User: The target is a plasmid stabilization system protein from Bacteroidota, perhaps only one domain of it, and the starting binder is a nanobody.
Target sequence: MNYTRIVKPEAELDILRSAQWYERKQQDLGLRFLDEVEEKLDLITSNPLHYQVRYNTIRFSLIKHFPYAIHFIVEDKNVVVLAVLGTREDPDKWQ
Starting nanobody: QVQLVESGGGLVQPGRSLRLSCAASGYDFSFLRYAWYRQAPGKQRELVASIFSFTSPKYADSVKGRFTISRDNGKNTVYLQMNSLKPEDTAVYYCNVGFGSYWGQGTQVTVSS

The predicted pose of the binder on its target:
Amino acid sequence: MNYTRIVKPEAELDILRSAQWYERKQQDLGLRFLDEVEEKLDLITSNPLHYQVRYNTIRFSLIKHFPYAIHFIVEDKNVVVLAVLGTREDPDKWQ
Amino acid sequence: QVQLVESGGGLVQPGRSLRLSCAASGYDFSFLRYAWYRQAPGKQRELVASIFSFTSPKYADSVKGRFTISRDNGKNTVYLQMNSLKPEDTAVYYCNVGFGSYWGQGTQVTVSS
Repeated sequence: MNYTRIVKPEAELDILRSAQWYERKQQDLGLRFLDEVEEKLDLITSNPLHYQVRYNTIRFSLIKHFPYAIHFIVEDKNVVVLAVLGTREDPDKWQ
Repeated sequence: QVQLVESGGGLVQPGRSLRLSCAASGYDFSFLRYAWYRQAPGKQRELVASIFSFTSPKYADSVKGRFTISRDNGKNTVYLQMNSLKPEDTAVYYCNVGFGSYWGQGTQVTVSS
């Protein structure tokens, strides 16, 4: 399946902020987070319909070793990544 | 929509150098990730180098020590300095930005005697 992946600017920022937070906690932990996000994005793009619709056409998939989920929709041949959010959000961790 | 323009390719002899450039436009934001990929005839597109805003660059084993990725903050431009070129480096080189499917048209690099 040849899907085009579109990542919203807000989702790009989600990824950046979370990776920076992990890197501050431990050297190379942000890099490991980025690698797992990229791997999951590739899996989603290759077979996006494998993932159940959860609410209002939105699907999500969990990151393997981090408590984060990728939120996306499928529109025709596009996978549109809307957000990358912690499964338990703490606003103070993002400032 | 994001637009990417690669340049700097050409025909060179083995052992010579080239510098590729990629100018990104279409959105007014900095990308977390810039990458260079290449695709030789009949082969799959492969990652050559990538750079994030806060980590050291990554390279494919086949180019490590010969190629250098860098970016110009504020110009949304990424570069690939290619030294000690080999015939095996012959390919169309593409830049990619962010985590989405944003590709340029590519620039041909041919290394031949």
What does the site look like?

Reply: It is a largely greasy helical surface (L13, I15, L16, A19, L31, L34, L41) with acids around it (E12, E23, D35, E38), beside a strand carrying R5, I6 and V7. In the starting nanobody, F52, F54 and K58 of CDR2 cover the helices, with K58 also pairing with the target's D35. R33 of CDR1 pairs with E38, while F99 and S101 of CDR3 reach E12 and R5. Residues are numbered sequentially along each chain. Structures and outcomes here are all computed, from models and interface scoring; none was measured in a laboratory.

User: Round one starts in CDR2 and its neighbors: F52E and F54K, with F29I in CDR1 and G100D in CDR3. How does the set do?

Reply: It is predicted to be strongly deleterious, so the starting design remains the working design. F52 packed on L34, and F54 covered L16, A19, Q20, E23 and L34. The model no longer places the variant with confidence, so its new contacts can't be read. A likely factor is that two charged side chains replace aromatic ones on a greasy surface, though the four substitutions aren't separated.

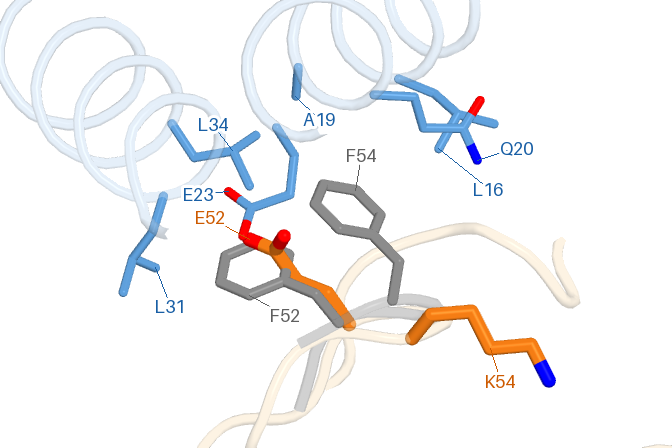
Close-up of F54K and F52E, with old side chains gray, new ones orange and target residues L16, A19, Q20, E23, L31 and L34 blue, the variant laid onto the earlier design's pose. Dashes in these pictures mark polar contacts in a single prediction; the description keeps to bonds found in a majority of the models.

User: What about F54D, paired with S101T in CDR3?

Reply: Strongly deleterious, by prediction, and not carried forward. F54 has the same broad helix contacts to lose, and S101 bonds to the backbone of R5 through both its own backbone and its side chain. Again the model finds no reliable placement. Aspartate can't replace phenylalanine's greasy surface and would bring a negative charge near E23, which probably hurts. The share owed to S101T is unknown.

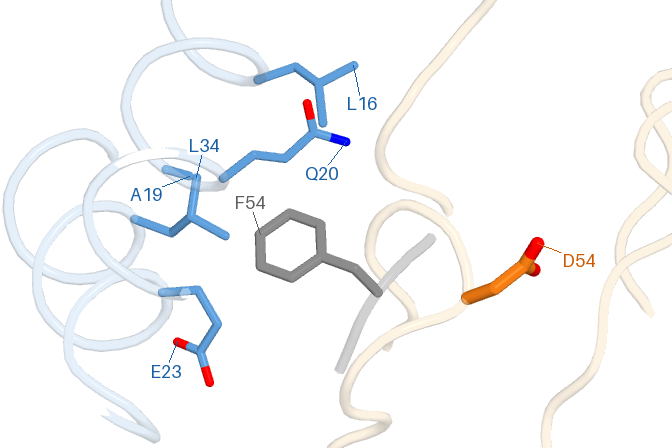
Close-up of F54D, with target residues L16, A19, Q20, E23 and L34.

User: Now keep F54 and try G100R with S101T, both in CDR3.

Reply: This round is predicted to be deleterious, though less severely than a strong failure, and the working design stands. G100 only grazes R5, V7 and E12, while S101 holds the R5 backbone. The variant's position is too uncertain to show what replaces those contacts. One plausible problem is R100's positive charge close to R5, but S101T came along too.

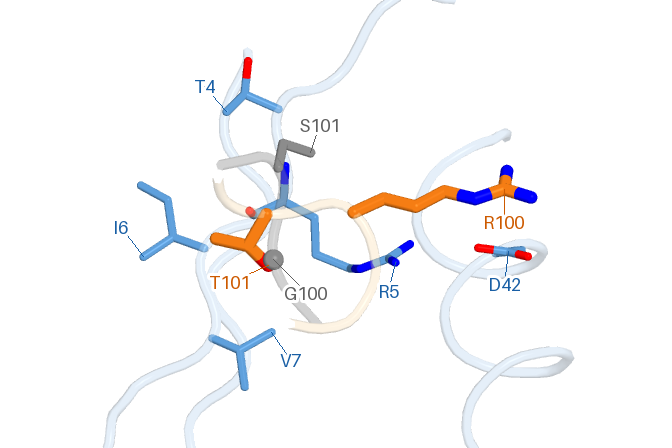
Close-up of S101T and G100R, with target residues T4, R5, I6, V7 and D42, the variant laid onto the earlier design's pose.

User: Next, S56F in CDR2 and F99W in CDR3. What do two larger aromatics do?

Reply: The pair is predicted to be strongly beneficial and becomes the working design. S56 had no steady contact; F56 covers A19, Q20, E23, G30, L31 and L34. F99 packed on E12, I15 and L41, and W99 adds V7, L34 and E38, plus a hydrogen bond to E12. It keeps its backbone bond to R5. The pose shifts: F54 gives up A19, Q20 and E23, while the backbones of L32 and R33 now bond to E12. More aromatic surface over greasy residues probably helps, but the two substitutions can't be credited separately.

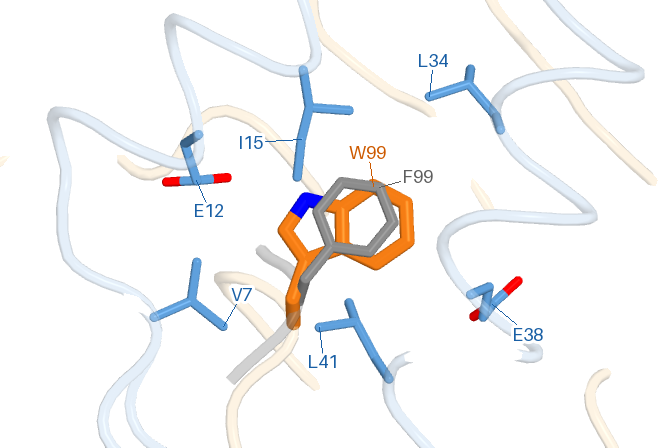
Close-up of F99W, with target residues V7, E12, I15, L34, E38 and L41.

User: With F56 and W99 in place, what about L32M in CDR1 and S53T in CDR2?

Reply: Predicted to be strongly deleterious, so both are dropped. L32 packed on E12, L13 and L16 and made a backbone bond to E12; M32 keeps only the packing on E12. T53 still touches L16, as S53 did. Elsewhere, W99 loses V7 and the S101 side chain loses its bond to R5's backbone. The lost contacts around position 32 may explain part of the fall.

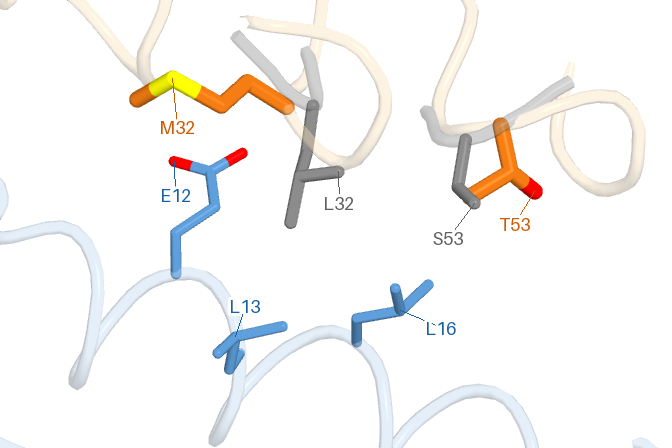
Close-up of L32M and S53T, with target residues E12, L13 and L16.

User: And L32G with F52L?

Reply: That combination, too, is expected to be strongly deleterious, and the working design is unchanged. G32 barely meets E12, and the backbone bonds from positions 32 and 33 to E12 both disappear as the pose shifts. F52 had packed on I15, L16 and L34; L52 keeps the last two. Glycine has no side chain to pack, which probably matters here, but the round doesn't isolate it.

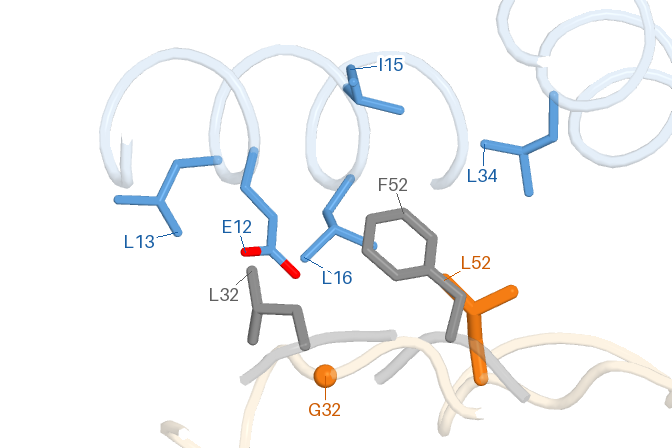
Close-up of F52L and L32G, with target residues E12, L13, I15, L16 and L34.

User: The next set is broader: R33H, S53T, G98Y and Y102P.

Reply: The prediction is strongly deleterious, and none is kept. R33 paired with E38 and S53 packed on L16, while G98 and Y102 made only marginal contacts with V7, E12 and R5. No trustworthy pose emerges for the variant. Putting a large ring where glycine was may crowd CDR3, but any of the four could contribute.

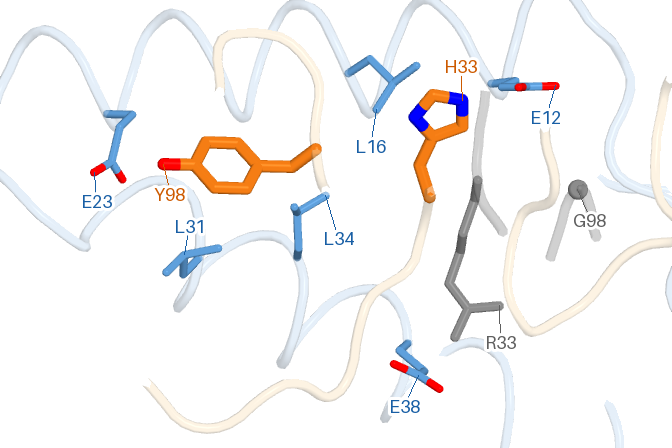
Close-up of R33H and G98Y, with target residues E12, L16, E23, L31, L34 and E38.

User: Does F52P work, together with S101A?

Reply: It is predicted to be strongly deleterious, leaving the working design as it was. F52 packed on I15, L16 and L34, and S101 bonded to R5's backbone. The modelled complex is too uncertain to give new contacts. Proline's rigid ring may not suit this loop, although alanine also removes the serine hydroxyl at 101.

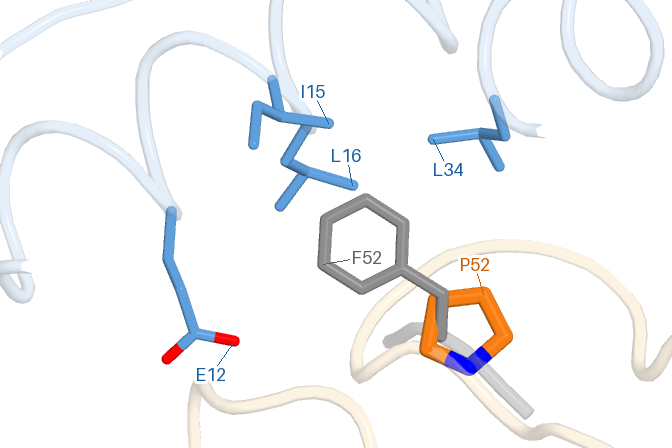
Close-up of F52P, with target residues E12, I15, L16 and L34, the variant laid onto the earlier design's pose.

User: What if S101 becomes glutamine instead, with S53H?

Reply: S53H and S101Q together are predicted to be neutral, so they aren't adopted. H53 still packs on L16. Q101 gives up both kinds of bond to R5's backbone and packs on I6 instead, while L32 loses L13. The new contact with I6 may offset some of the loss, which suggests the R5 bonds aren't indispensable.

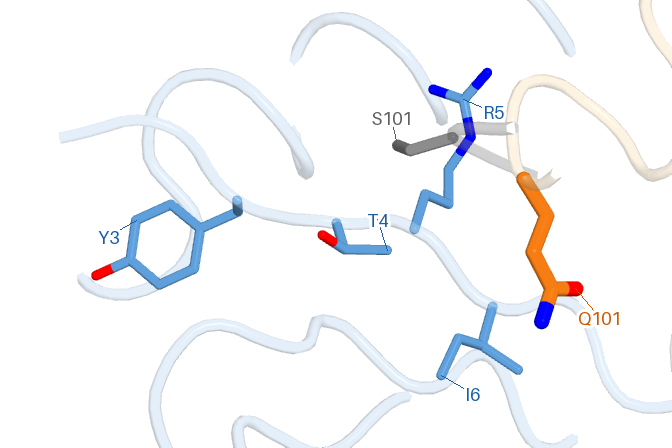
Close-up of S101Q, with target residues Y3, T4, R5 and I6.

User: Then S53I, F56L and P57K in CDR2, plus G100I in CDR3?

Reply: Strongly deleterious is the prediction, and F56 stays. L56 keeps A19, E23, L31 and L34 but loses Q20 and G30. I53 still packs on L16, and K57 and I100 touch the target as lightly as their predecessors. Y102 gains T4. Leucine offers less surface than phenylalanine, a possible contributor, but these modest contact changes don't fully explain so large a drop.

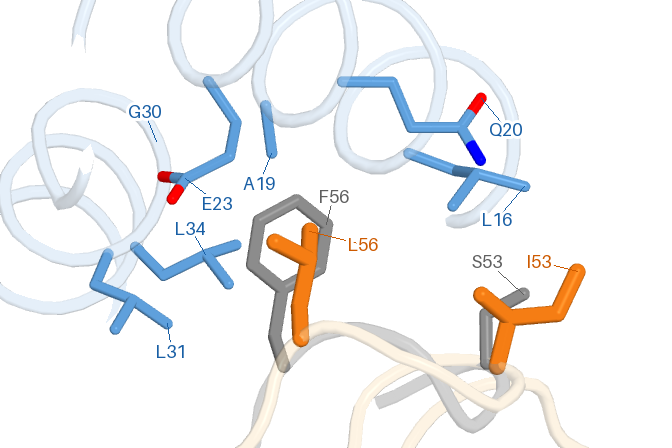
Close-up of F56L and S53I, with target residues L16, A19, Q20, E23, G30, L31 and L34.

User: How about F52V with G98S?

Reply: Predicted to be neutral; the working design keeps F52 and G98. V52 holds L34 but loses I15 and L16. S98 gains hydrogen bonds to E12 and the backbone of V7, where G98 barely touched either. S101 swaps its side-chain bond to R5's backbone for packing on I6. The new polar contacts may balance the lost greasy ones.

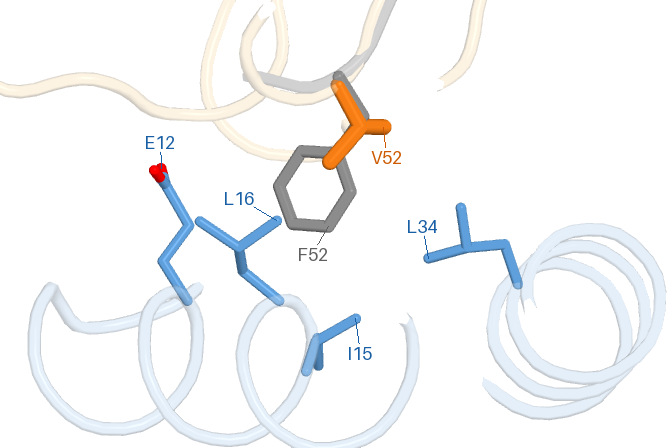
Close-up of F52V, with target residues E12, I15, L16 and L34.

User: Now F56D, alongside Y102R.

Reply: This round is predicted to be strongly deleterious, and neither substitution is retained. F56's whole patch, from A19 to L34, is lost, since D56 has no steady contact. R102 has none either, where Y102 had grazed R5. In the shifted pose, F54 picks up Q20, T55 picks up L31 and W99's backbone bonds to E12, but positions 32 and 33 lose their backbone bonds there. A small acid is probably a poor replacement for an aromatic ring on greasy helices.

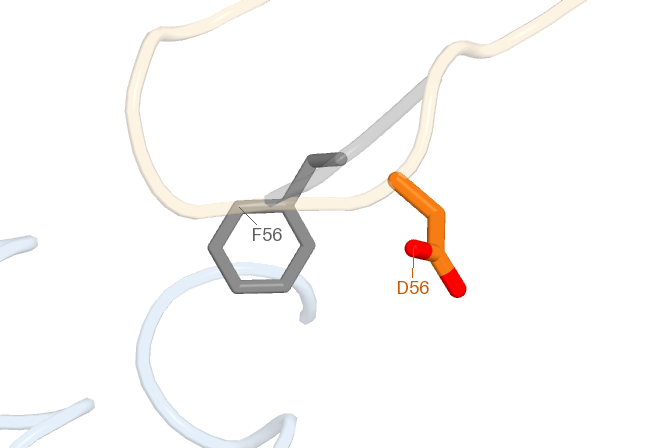
Close-up of F56D, the old binder laid onto the new pose, with no target residue close enough to be drawn.

User: What about an arginine in CDR1, L32R, with F52I?

Reply: The expected effect is neutral, so L32 and F52 remain. R32 loses the backbone bond to E12 and the packing on L13 and L16, but forms a salt bridge with E12. I52 keeps L16 and L34 without I15. F31 gains L13, and S101's side chain releases R5's backbone. Opposite charges at 32 and E12 may compensate for what is lost.

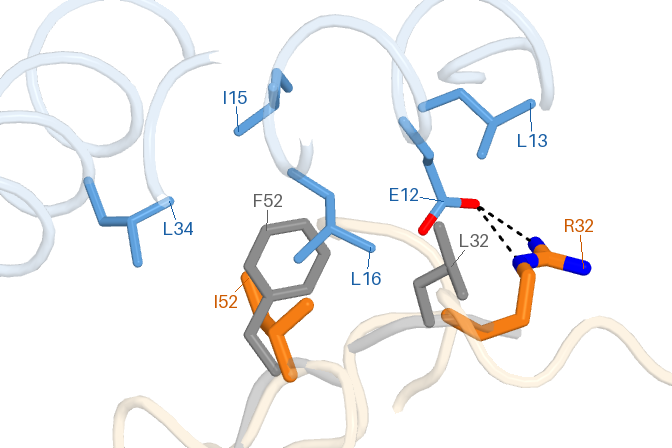
Close-up of L32R and F52I, with target residues E12, L13, I15, L16 and L34.

User: And L32I, R33N, S53Y and S101Q together?

Reply: Together they are predicted to be strongly deleterious, and the working design holds. I32 keeps its backbone bond to E12 but not L13 or L16. N33 barely touches E12 and E38, losing R33's salt bridge and backbone bond. Y53 still packs on L16, and Q101 packs on I6. The short, uncharged N33 is a plausible weak point, though not an isolated one.

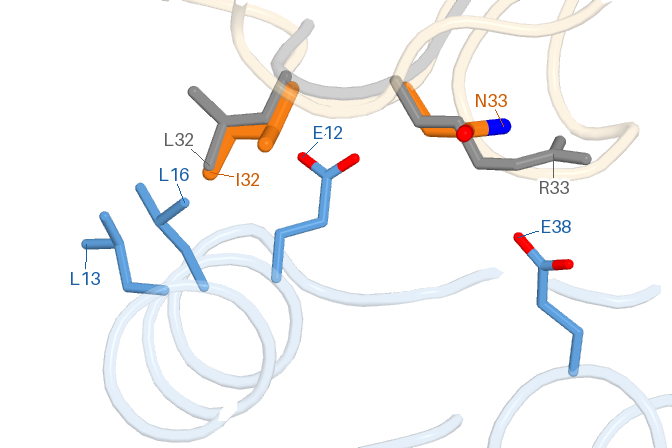
Close-up of L32I and R33N, with target residues E12, L13, L16 and E38.

User: Try R33Y, then, with F29V.

Reply: This pair is predicted to be beneficial, and both substitutions join the working design. Y33 keeps the backbone bond to E12 and replaces the salt bridge to E38 with a hydrogen bond. Position 29 has no steady contact before or after. S101 packs on I6 and drops its side-chain bond to R5's backbone. Tyrosine may suit this spot because it is aromatic yet can still bond to E38, but F29V's share is unknown.

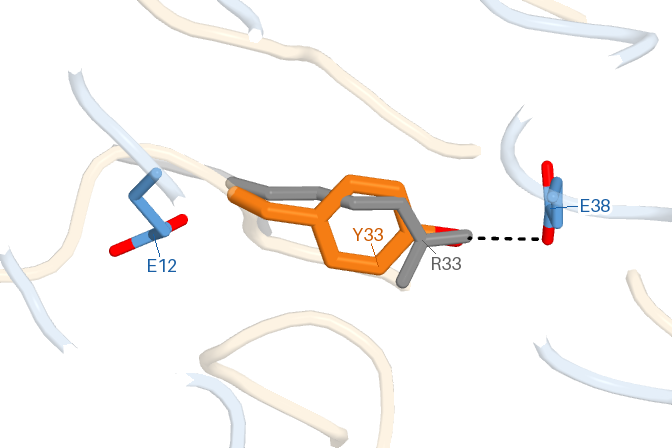
Close-up of R33Y, with target residues E12 and E38.

User: Next come S30D and L32S in CDR1, with F52V and S53G in CDR2.

Reply: The four are predicted to be beneficial and are all carried forward. S32 keeps the backbone bond to E12 but loses L13 and L16; V52 keeps only L34; G53 barely meets L16; and D30 has no steady contact. F56 gains L16, while W99 loses its hydrogen bond to E12. Smaller side chains at 52 and 53 may give F56 room, but the contacts alone don't explain the gain.

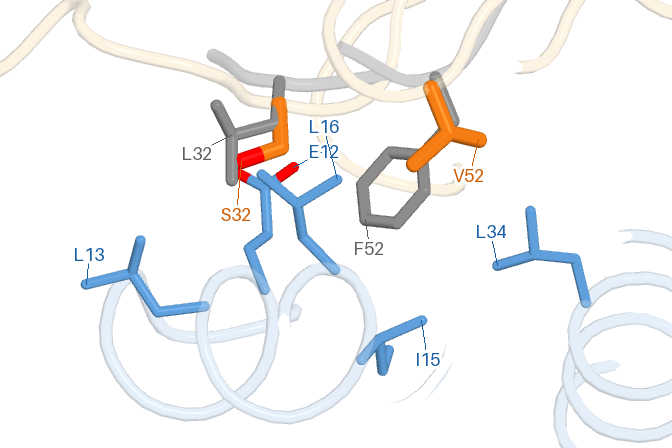
Close-up of L32S and F52V, with target residues E12, L13, I15, L16 and L34.

User: Which design comes out best overall?

Reply: The one from that round, predicted to be far better than the start. It carries F29V, S30D, L32S, R33Y, F52V, S53G, S56F and F99W, and its modelled interface is confident.
Final design: QVQLVESGGGLVQPGRSLRLSCAASGYDVDFSYYAWYRQAPGKQRELVASIVGFTFPKYADSVKGRFTISRDNGKNTVYLQMNSLKPEDTAVYYCNVGWGSYWGQGTQVTVSS

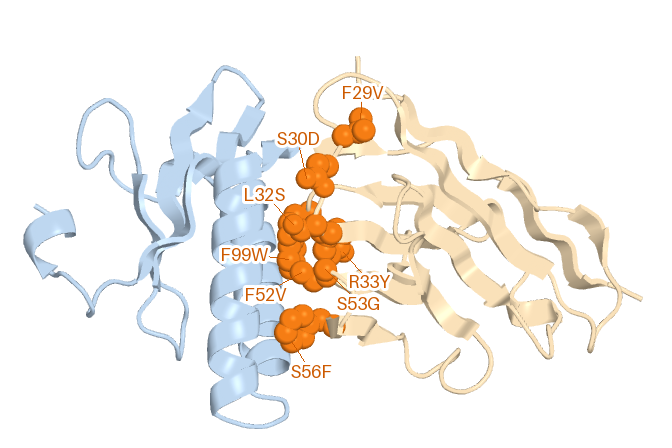
The whole final complex, target pale blue and binder pale orange, with the side chains that differ from the start shown as orange spheres.

User: So what does this target want from a binder?

Reply: The predictions favor large aromatics at 56 and 99: F56 spreads over L16, A19, Q20, E23, G30, L31 and L34, and W99 spans V7, E12, I15, L34, E38 and L41. Leucine or aspartate at 56 appears only in failing sets. K58, never varied, pairs with D35 and E38 in the final model.

Position 32 seems to need a link to E12 more than a greasy side chain: serine keeps the backbone bond, and arginine offers a salt bridge. At 33, tyrosine looks best; asparagine and histidine appear only in poor combinations. Position 52 accepts valine or isoleucine, but sets with glutamate or proline fail. Position 53 can be as small as glycine. S101 can contact I6 and, in the final model, bond to V7's backbone; glutamine there gives mixed results.

Avoid charges at 54, at least in the starting context, and be wary of replacing G100, since aspartate, arginine and isoleucine all sit in losing sets. Most substitutions were tested together, so these are leanings, not rules.